# Substitutions in a minibinder against an archaeal epimerase/dehydratase domain protein

The target was an NAD-dependent epimerase/dehydratase domain-containing protein from a Methanosarcinales archaeon, and the sequence used may represent one domain of it. Its site comprised a β-strand and an adjoining helical surface rich in aromatic and aliphatic side chains. All structures and outcomes described here were model predictions, and none came from an experiment.

Target sequence: MNNYFQGAYKGKRILITGHTGFKGSWLSLWLKEIGADIIGYALEPPTKPNLFEALSLGEKITHIIGDVRNEEHLLSVFEKYKP

Starting minibinder, 94 residues: DNLIVIDADDDELFMRIIREMSAEDLKKLFDIMFDLIREGKMSKRQLALFVKRFAKETGGNVTVELDDNGNSLRVKFEKYEDGNLIKSFEITLN

Modelled complex:
Amino acid sequence: MNNYFQGAYKGKRILITGHTGFKGSWLSLWLKEIGADIIGYALEPPTKPNLFEALSLGEKITHIIGDVRNEEHLLSVFEKYKP
Amino acid sequence: DNLIVIDADDDELFMRIIREMSAEDLKKLFDIMFDLIREGKMSKRQLALFVKRFAKETGGNVTVELDDNGNSLRVKFEKYEDGNLIKSFEITLN
């Protein structure tokens, strides 16, 4: 069962919206560790302390500050990073 | 071939991933955090906070023991569904 999840994501490029939140930071770290190429798109981390900064995720993944309600910016990120 | 898009606020996906993670996967993630603590980039107090938040987000139960000086951390996490233990781990850092 866990191999299905790893097989779905390993070697894939993934855009994660909300990666600076607690759940997003967990997901980003784990997906990166199983071999995905992670692009994060979110506002600044919402809390201090926060897991995103504690893990130094900005040094480990492509990290973009943006607002998902800004449709033009999000589309430009999608177009830039699609394979 | 396509860019996969994940909404990190999708609670169903988050919980599905947590249920699918093996004990080995969890150990790998905690080993990363242990290295950060050894390097002085994360404190045991921060790790305790993040595990408590993990319990809140997953609906699990956590016991955290951190001594007065922050030198020793012990964590026990358990998650039950329908009376069955589905996930557990225990961390000790001295």

In the starting complex, binder strand 1 paired with the target strand running from R13 to T17. Three binder helices covered a surface that included target F22, W26, L27, W30 and L55. Each candidate was built from and compared with the template, meaning the best design at that point.

## Helix 1 and the start of strand 1

Candidate 1 carried I to L at position 17 and I to M at position 18, and the predicted effect was stronger binding. In helix 1, binder L17 kept target F5 and L27 but exchanged W30 for Y9. Binder I18 had made no lasting contact, whereas M18 reached target L27 and W30, and binder D25 gained a hydrogen bond to that tryptophan. The longer, flexible methionine may have extended the hydrophobic interface, although neither substitution was tested alone. Both were carried forward.

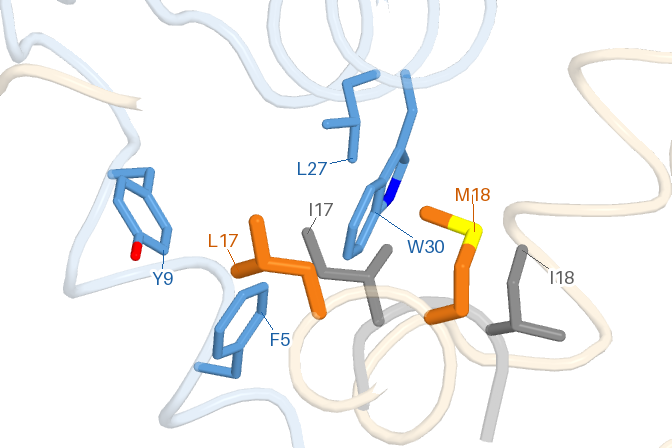
I to L at position 17 and I to M at position 18, with old side chains in gray, new ones in orange, and target F5, Y9, L27 and W30 in blue. Each close-up shows one of several predicted models, with close polar atoms joined by dashes; only those that persist from model to model count as bonds in the text.

Candidate 2 tested L to F at position 3 and F to I at position 89, and was modelled to bind about as tightly as the template. On strand 1, binder F3 gained target Y81 and P83 but lost I14, while binder N2 formed a backbone hydrogen bond with target R13. Binder position 89, on strand 4, stayed out of the interface. The new contacts brought no evident net benefit, and the template was retained.

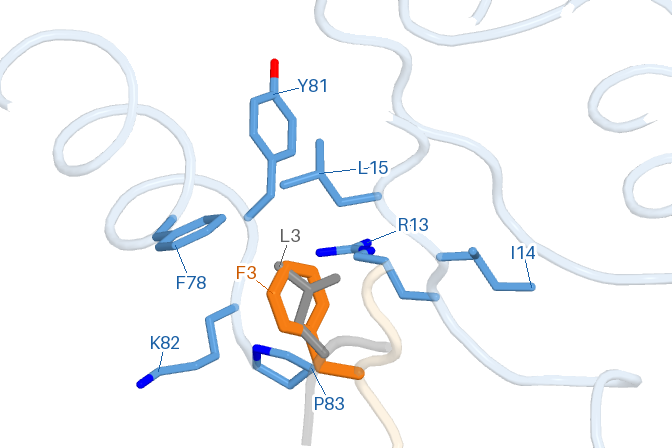
L to F at position 3, beside target R13, I14, L15, F78, Y81, K82 and P83.

Candidate 3 combined L to F at position 3, E to Q at position 20, M to I at position 21 and F to W at position 50. The computed verdict was an improved binder. Binder F3 again reached target Y81 and P83, while binder Q20 and I21 kept their predecessors' contacts with target F5 and W30, respectively. In helix 3, binder W50 added target P49 to the existing contacts with F22, N50, L51 and A54. Binder D25 lost its hold on target W30.

Because F3 had brought no evident gain in candidate 2, the larger indole of W50 was a plausible contributor, but its effect was not isolated. All four substitutions entered the template.

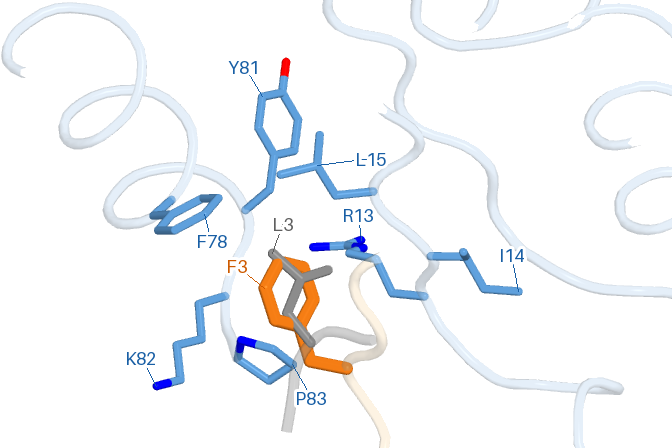
L to F at position 3 in candidate 3, with target R13, I14, L15, F78, Y81, K82 and P83.

## The helical face and the paired strand

With S to T at position 22, F to Y at position 30, F to H at position 54 and E to L at position 57, candidate 4 was predicted to be a far looser partner for the target. In helix 3, binder F54 had lain against target F22 and W26, but H54 kept only F22. Binder L57 contacted target K23 in place of F22, and binder W50 lost target P49 and A54. Binder Y30 retained target W26, and binder T22 remained peripheral. The smaller, more polar histidine may have covered the aromatic patch poorly. The template was unchanged.

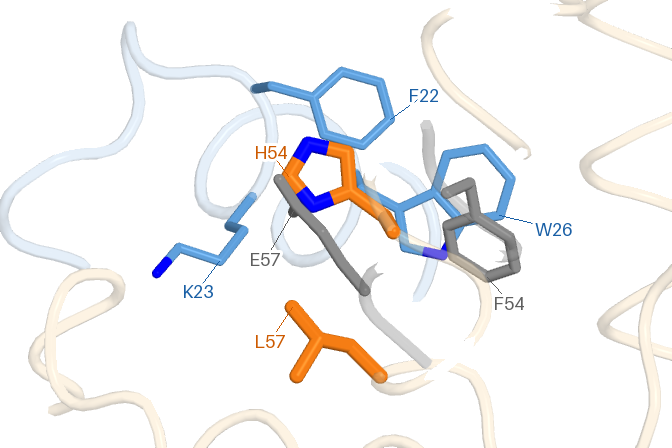
F to H at position 54 and E to L at position 57, near target F22, K23 and W26.

In candidate 5, the expected effect of V to A at position 5 and D to S at position 67 was much weaker binding. Binder V5 had rested on target L15, whereas A5 contacted target F78. Binder loop position 67 had no persistent contact in either form. Alanine favors β-structure less than valine and may have loosened strand 1, but the contacts alone did not explain so large a loss.

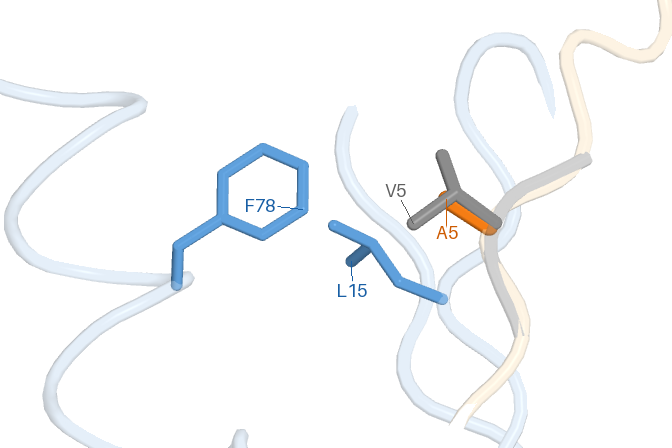
V to A at position 5, with target L15 and F78.

Candidate 6 tested I to L at position 6, D to G at position 9, L to A at position 17 and F to M at position 54, and was modelled as a far looser binder than the template. Binder L6 preserved the strand pairing, G9 stayed marginal, and M54 still met target F22 and W26. Binder A17 exchanged target Y9 and L27 for F5 and W30. Binder I4 also lost target I14, and binder M18 lost target W30. Shortening the side chain at position 17 may have shifted helix 1, though the other substitutions could have contributed.

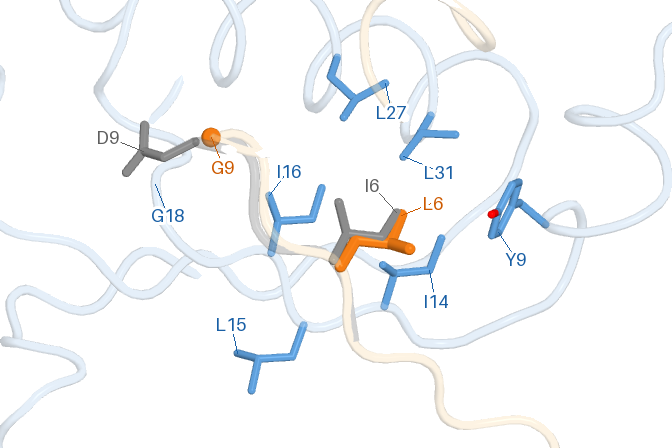
I to L at position 6 and D to G at position 9, among target Y9, I14, L15, I16, G18, L27 and L31.

For candidate 7, with D to E at position 25 and L to A at position 36, the predicted verdict was an equivalent binder. In helix 2, binder D25 had only grazed target Q6, W30 and I34, whereas the longer E25 hydrogen-bonded to the first two and lay against the third. Binder A36 gave up the leucine's contact with target L55. These changes either offset each other or mattered little, and neither was kept.

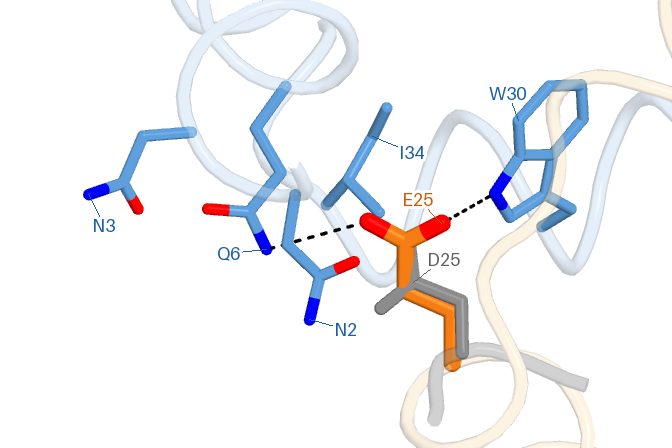
D to E at position 25, near target N2, N3, Q6, W30 and I34.

## The amino terminus and the helical contacts

Introducing N to P at position 2 and E to A at position 24 made candidate 8 a looser partner in the prediction. Binder N2 had contacted target K12 and formed a backbone hydrogen bond with target R13, and P2 did neither. Binder position 24 lay outside the interface throughout. Proline restricts the backbone and lacks an amide hydrogen, so it may have frayed this end of the strand pairing.

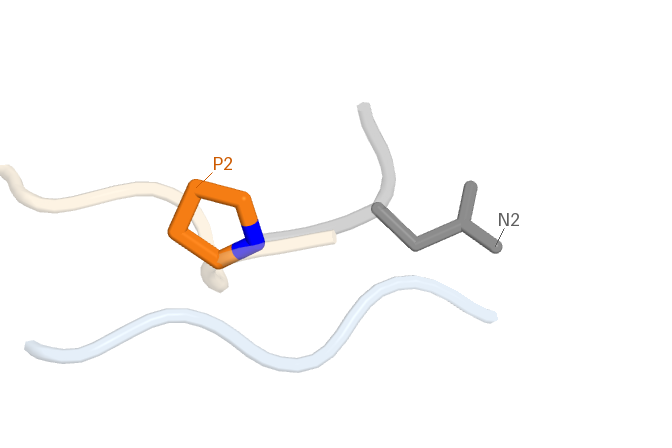
N to P at position 2, with the old binder laid onto the new pose and no target residue near enough to be drawn.

Candidate 9 carried D to Y at position 1, I to R at position 6, D to E at position 11 and M to V at position 42, and the computed effect was weaker binding. Binder R6 lost the packing against target I14 and the backbone bond to target L15, consistent with a charged group fitting poorly in a nonpolar site. Binder E11 touched target K23 without the former salt bridge. Binder V42 no longer reached target A54, and binder Y1 made no lasting contact.

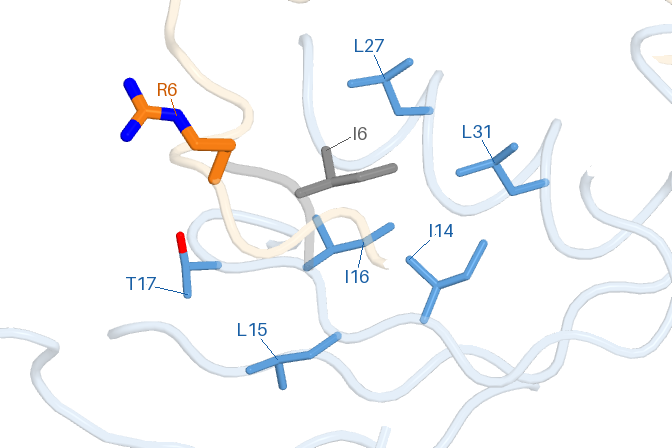
I to R at position 6, among target I14, L15, I16, T17, L27 and L31.

Candidate 10 evaluated R to Q at position 53 and Y to L at position 80, and its predicted binding was about as tight as the template's. Binder Q53 lay against target F22 as the arginine had, suggesting that this contact did not require a positive charge. Binder E57 lost target F22, and binder position 80, on strand 3, remained outside the interface. Neither substitution was adopted.

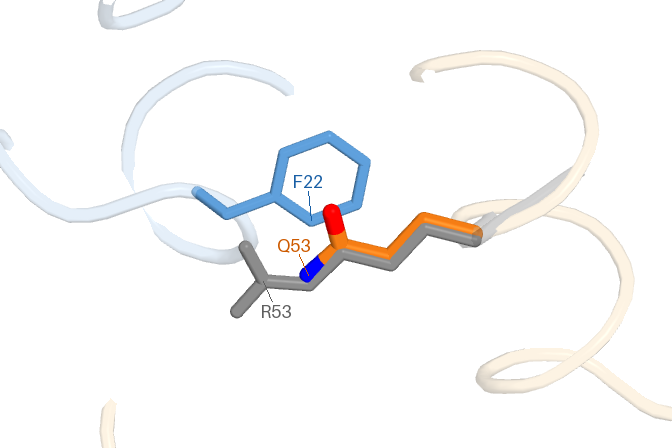
R to Q at position 53, beside target F22.

Candidate 11 combined I to L at position 4, M to I at position 18, M to A at position 33 and W to Y at position 50. The modelled verdict was a severely impaired binder. Binder L4 and I18 kept the existing contacts. In helix 2, however, binder A33 lost target W26 and L55, and binder F30 also parted from W26. Binder Y50 hydrogen-bonded to the backbone of target N50 but lost P49. Reduced burial of target W26 was a plausible cause, though not separable from the other changes.

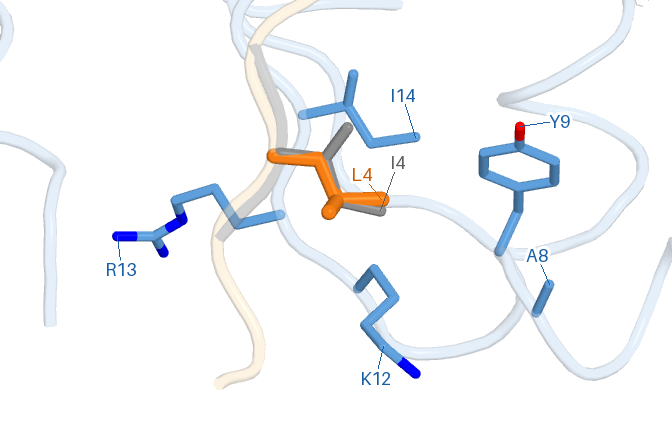
I to L at position 4, with target A8, Y9, K12, R13 and I14.

With D to Q at position 7, Q to T at position 20, D to N at position 25 and L to M at position 36, candidate 12 was expected to be a looser partner. Binder T20 replaced packing against target F5 with a hydrogen bond, involving the backbone, to target N2. Binder N25 hydrogen-bonded to target Q6, binder M36 kept target L55, and binder Q7 only brushed target T17. The new polar bonds, which compete with water, may not have repaid the lost contact with the aromatic ring. Candidate 3 remained the template.

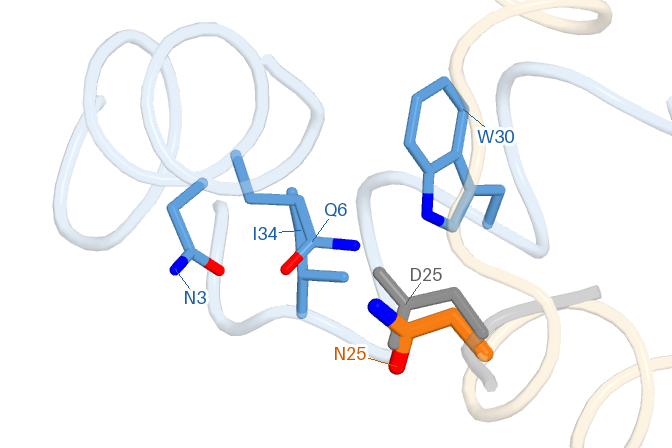
D to N at position 25, near target N3, Q6, W30 and I34.

## Strand 1 side chains and the tryptophan patch

Candidate 13 carried I to Q at position 6, F to E at position 14, L to V at position 29 and W to I at position 50, and the predicted effect was much weaker binding. Binder Q6 traded packing against target I14 for a hydrogen bond to target Y9. Binder E14 formed a salt bridge with target K23 but lost L27. Of their former partners, binder V29 kept only target W26, and binder I50 only target L51. Hydrophobic coverage thus shrank in several places, and the polar gains apparently did not compensate.

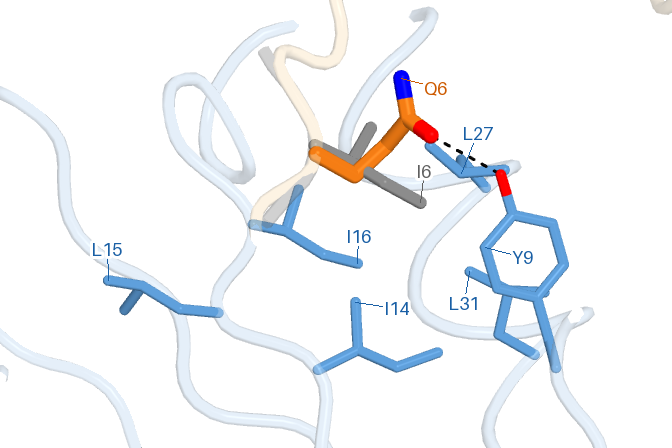
I to Q at position 6, among target Y9, I14, L15, I16, L27 and L31.

Candidate 14 tested F to I at position 3, I to M at position 4, L to G at position 17 and S to G at position 22, and was computed to bind far more loosely than the template. Binder I3 lost target L15, Y81, K82 and P83 while gaining F78, whereas binder M4 preserved the isoleucine's contacts. Binder G17 lost target Y9 and L27, and binder G22 made no lasting contact. Glycine offers no side chain and tends to destabilize helices, so position 17 may have compounded the losses at position 3.

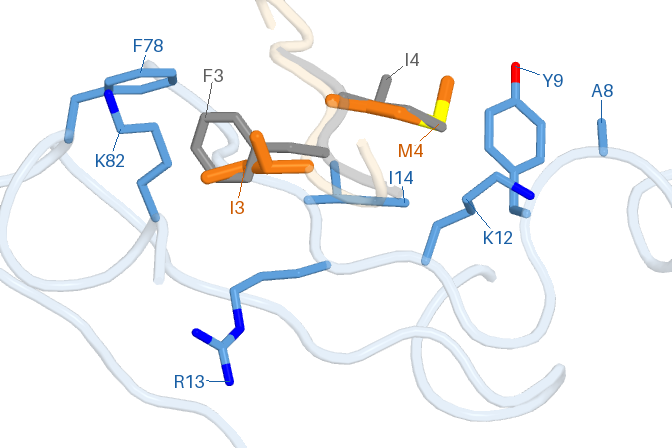
I to M at position 4 and F to I at position 3, with target A8, Y9, K12, R13, I14, F78 and K82.

For candidate 15, with I to Y at position 4 and I to N at position 6, the predicted verdict was a greatly impaired binder. Both binder positions lost their backbone pairing and their packing against target I14. Binder Y4 instead met target L15, T17 and F78, and binder N6 hydrogen-bonded to target T17. Binder F3 and V5 now paired with the backbone of target L15. This suggested that the strand had slipped out of register once both isoleucines were removed.

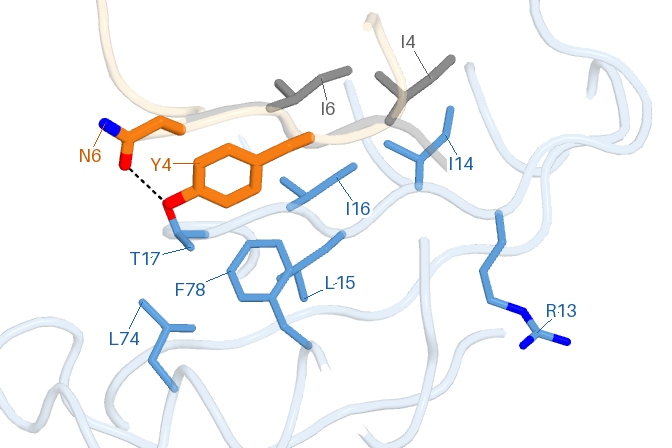
I to Y at position 4 and I to N at position 6, alongside target R13 to T17, L74 and F78.

Introducing I to W at position 4 and D to S at position 7 made candidate 16 a looser partner in the model. Binder W4 kept the contacts with target Y9, K12 and I14 and the backbone bonds to R13 and L15. Binder S7, like the aspartate, only skimmed target T17. The bulky indole may have fitted less comfortably, but the contacts did not account for the decline.

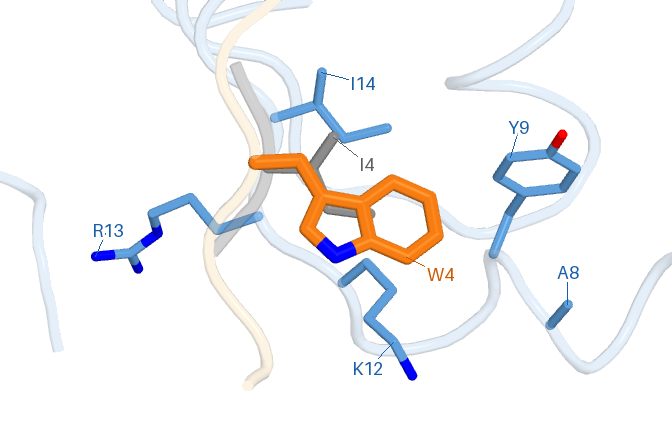
I to W at position 4, beside target A8, Y9, K12, R13 and I14.

Candidate 17 carried N to S at position 2, D to Y at position 11, F to E at position 14 and L to K at position 29, and the expected effect was much weaker binding. Binder S2 kept the backbone bond to target R13. Binder Y11 lost the salt bridge to target K23, which paired with binder D9 and E14 instead. Binder E14 again lost target L27, and binder K29 kept target W26 but lost target L29, W30 and E33. Placing charges against this largely nonpolar surface probably contributed to the loss.

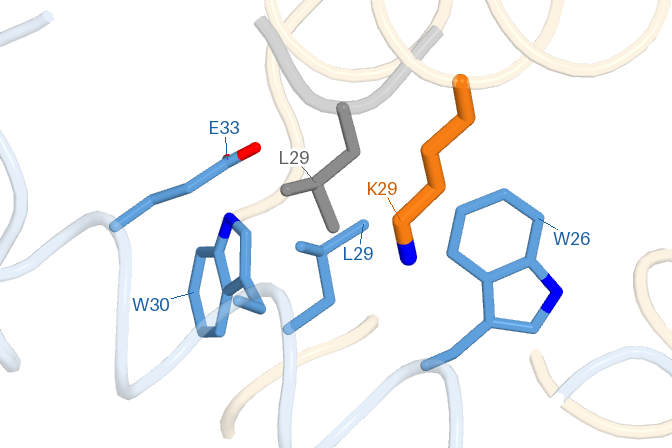
L to K at binder position 29, facing target W26, L29, W30 and E33.

Candidate 18 evaluated L to A at position 36 and N to T at position 71, and was predicted to bind about as tightly as the template. Binder A36 again lost target L55, while binder I32 gained target L29 and binder M33 gained target L51, as in candidate 7. Binder loop position 71 stayed out of the interface. Together, the two candidates suggested that the leucine was dispensable, perhaps because its neighbors adjusted. The template was retained.

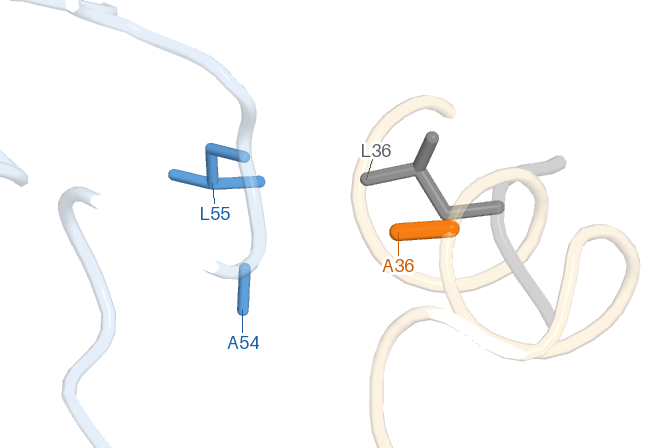
L to A at position 36, near target A54 and L55.

Candidate 19 combined F to D at position 3 with I to K at position 32, and the computed verdict was a severely impaired binder. Binder D3 retained only target P83, and binder N2 and I4 both lost their backbone bonds to target R13. In helix 2, binder K32 gained a salt bridge with target E33. Aspartate is small, charged and a poor strand former, so it may have opened the end of the pairing at a cost the salt bridge could not offset.

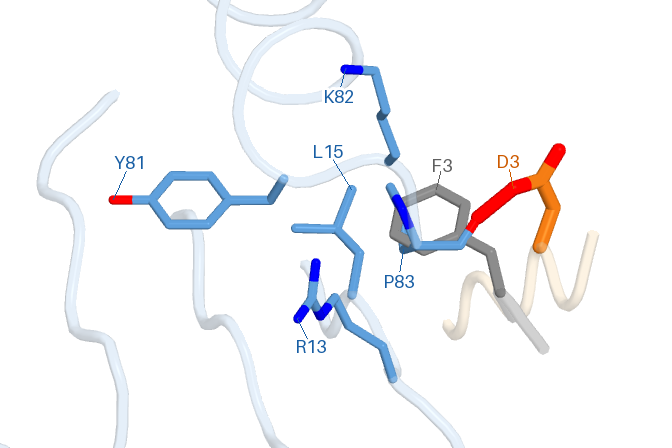
F to D at position 3, with target R13, L15, Y81, K82 and P83.

## The complete interface

Candidate 3 was the best design overall and was predicted to bind better than the starting minibinder, with a confidently modelled interface. It carried L17 and M18 from candidate 1, together with F3, Q20, I21 and W50.

Final sequence: DNFIVIDADDDELFMRLMRQISAEDLKKLFDIMFDLIREGKMSKRQLALWVKRFAKETGGNVTVELDDNGNSLRVKFEKYEDGNLIKSFEITLN

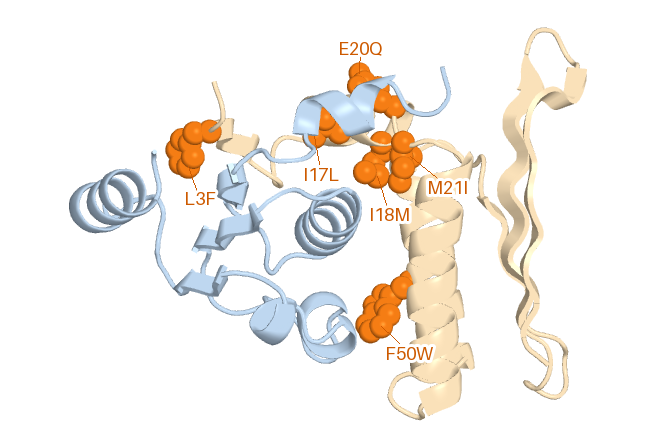
The final complex, with the target in pale blue, the binder in pale orange and the side chains that differ from the start as orange spheres.

The predictions favored a binder strand paired in register with target R13 to T17, through the backbones of binder positions 2, 4, 6 and 8. The preferred side chains were phenylalanine or leucine at position 3 and β-branched hydrophobic residues at positions 4 to 6.

On the helical face, they favored substantial nonpolar side chains. Binder F14 and L17 covered target L27, binder M18 and I21 met target W30, and binder L29, F30, M33 and F54 surrounded target W26. Binder W50 spread a large aromatic ring between target F22 and the segment around P49, while binder D11 supplied an acidic partner for target K23. Alanine at binder position 36 and glutamine at position 53 were tolerated.

The predictions disfavored designs with proline at binder position 2, large aromatics at position 4, polar or charged residues at positions 3, 6, 14, 29 or 54, or very small residues at positions 5, 17 or 33. Because substitutions were always made in groups, these assignments remained inferences. Across the candidates, preserving strand pairing and hydrophobic coverage was favored over exchanging either for new hydrogen bonds or salt bridges.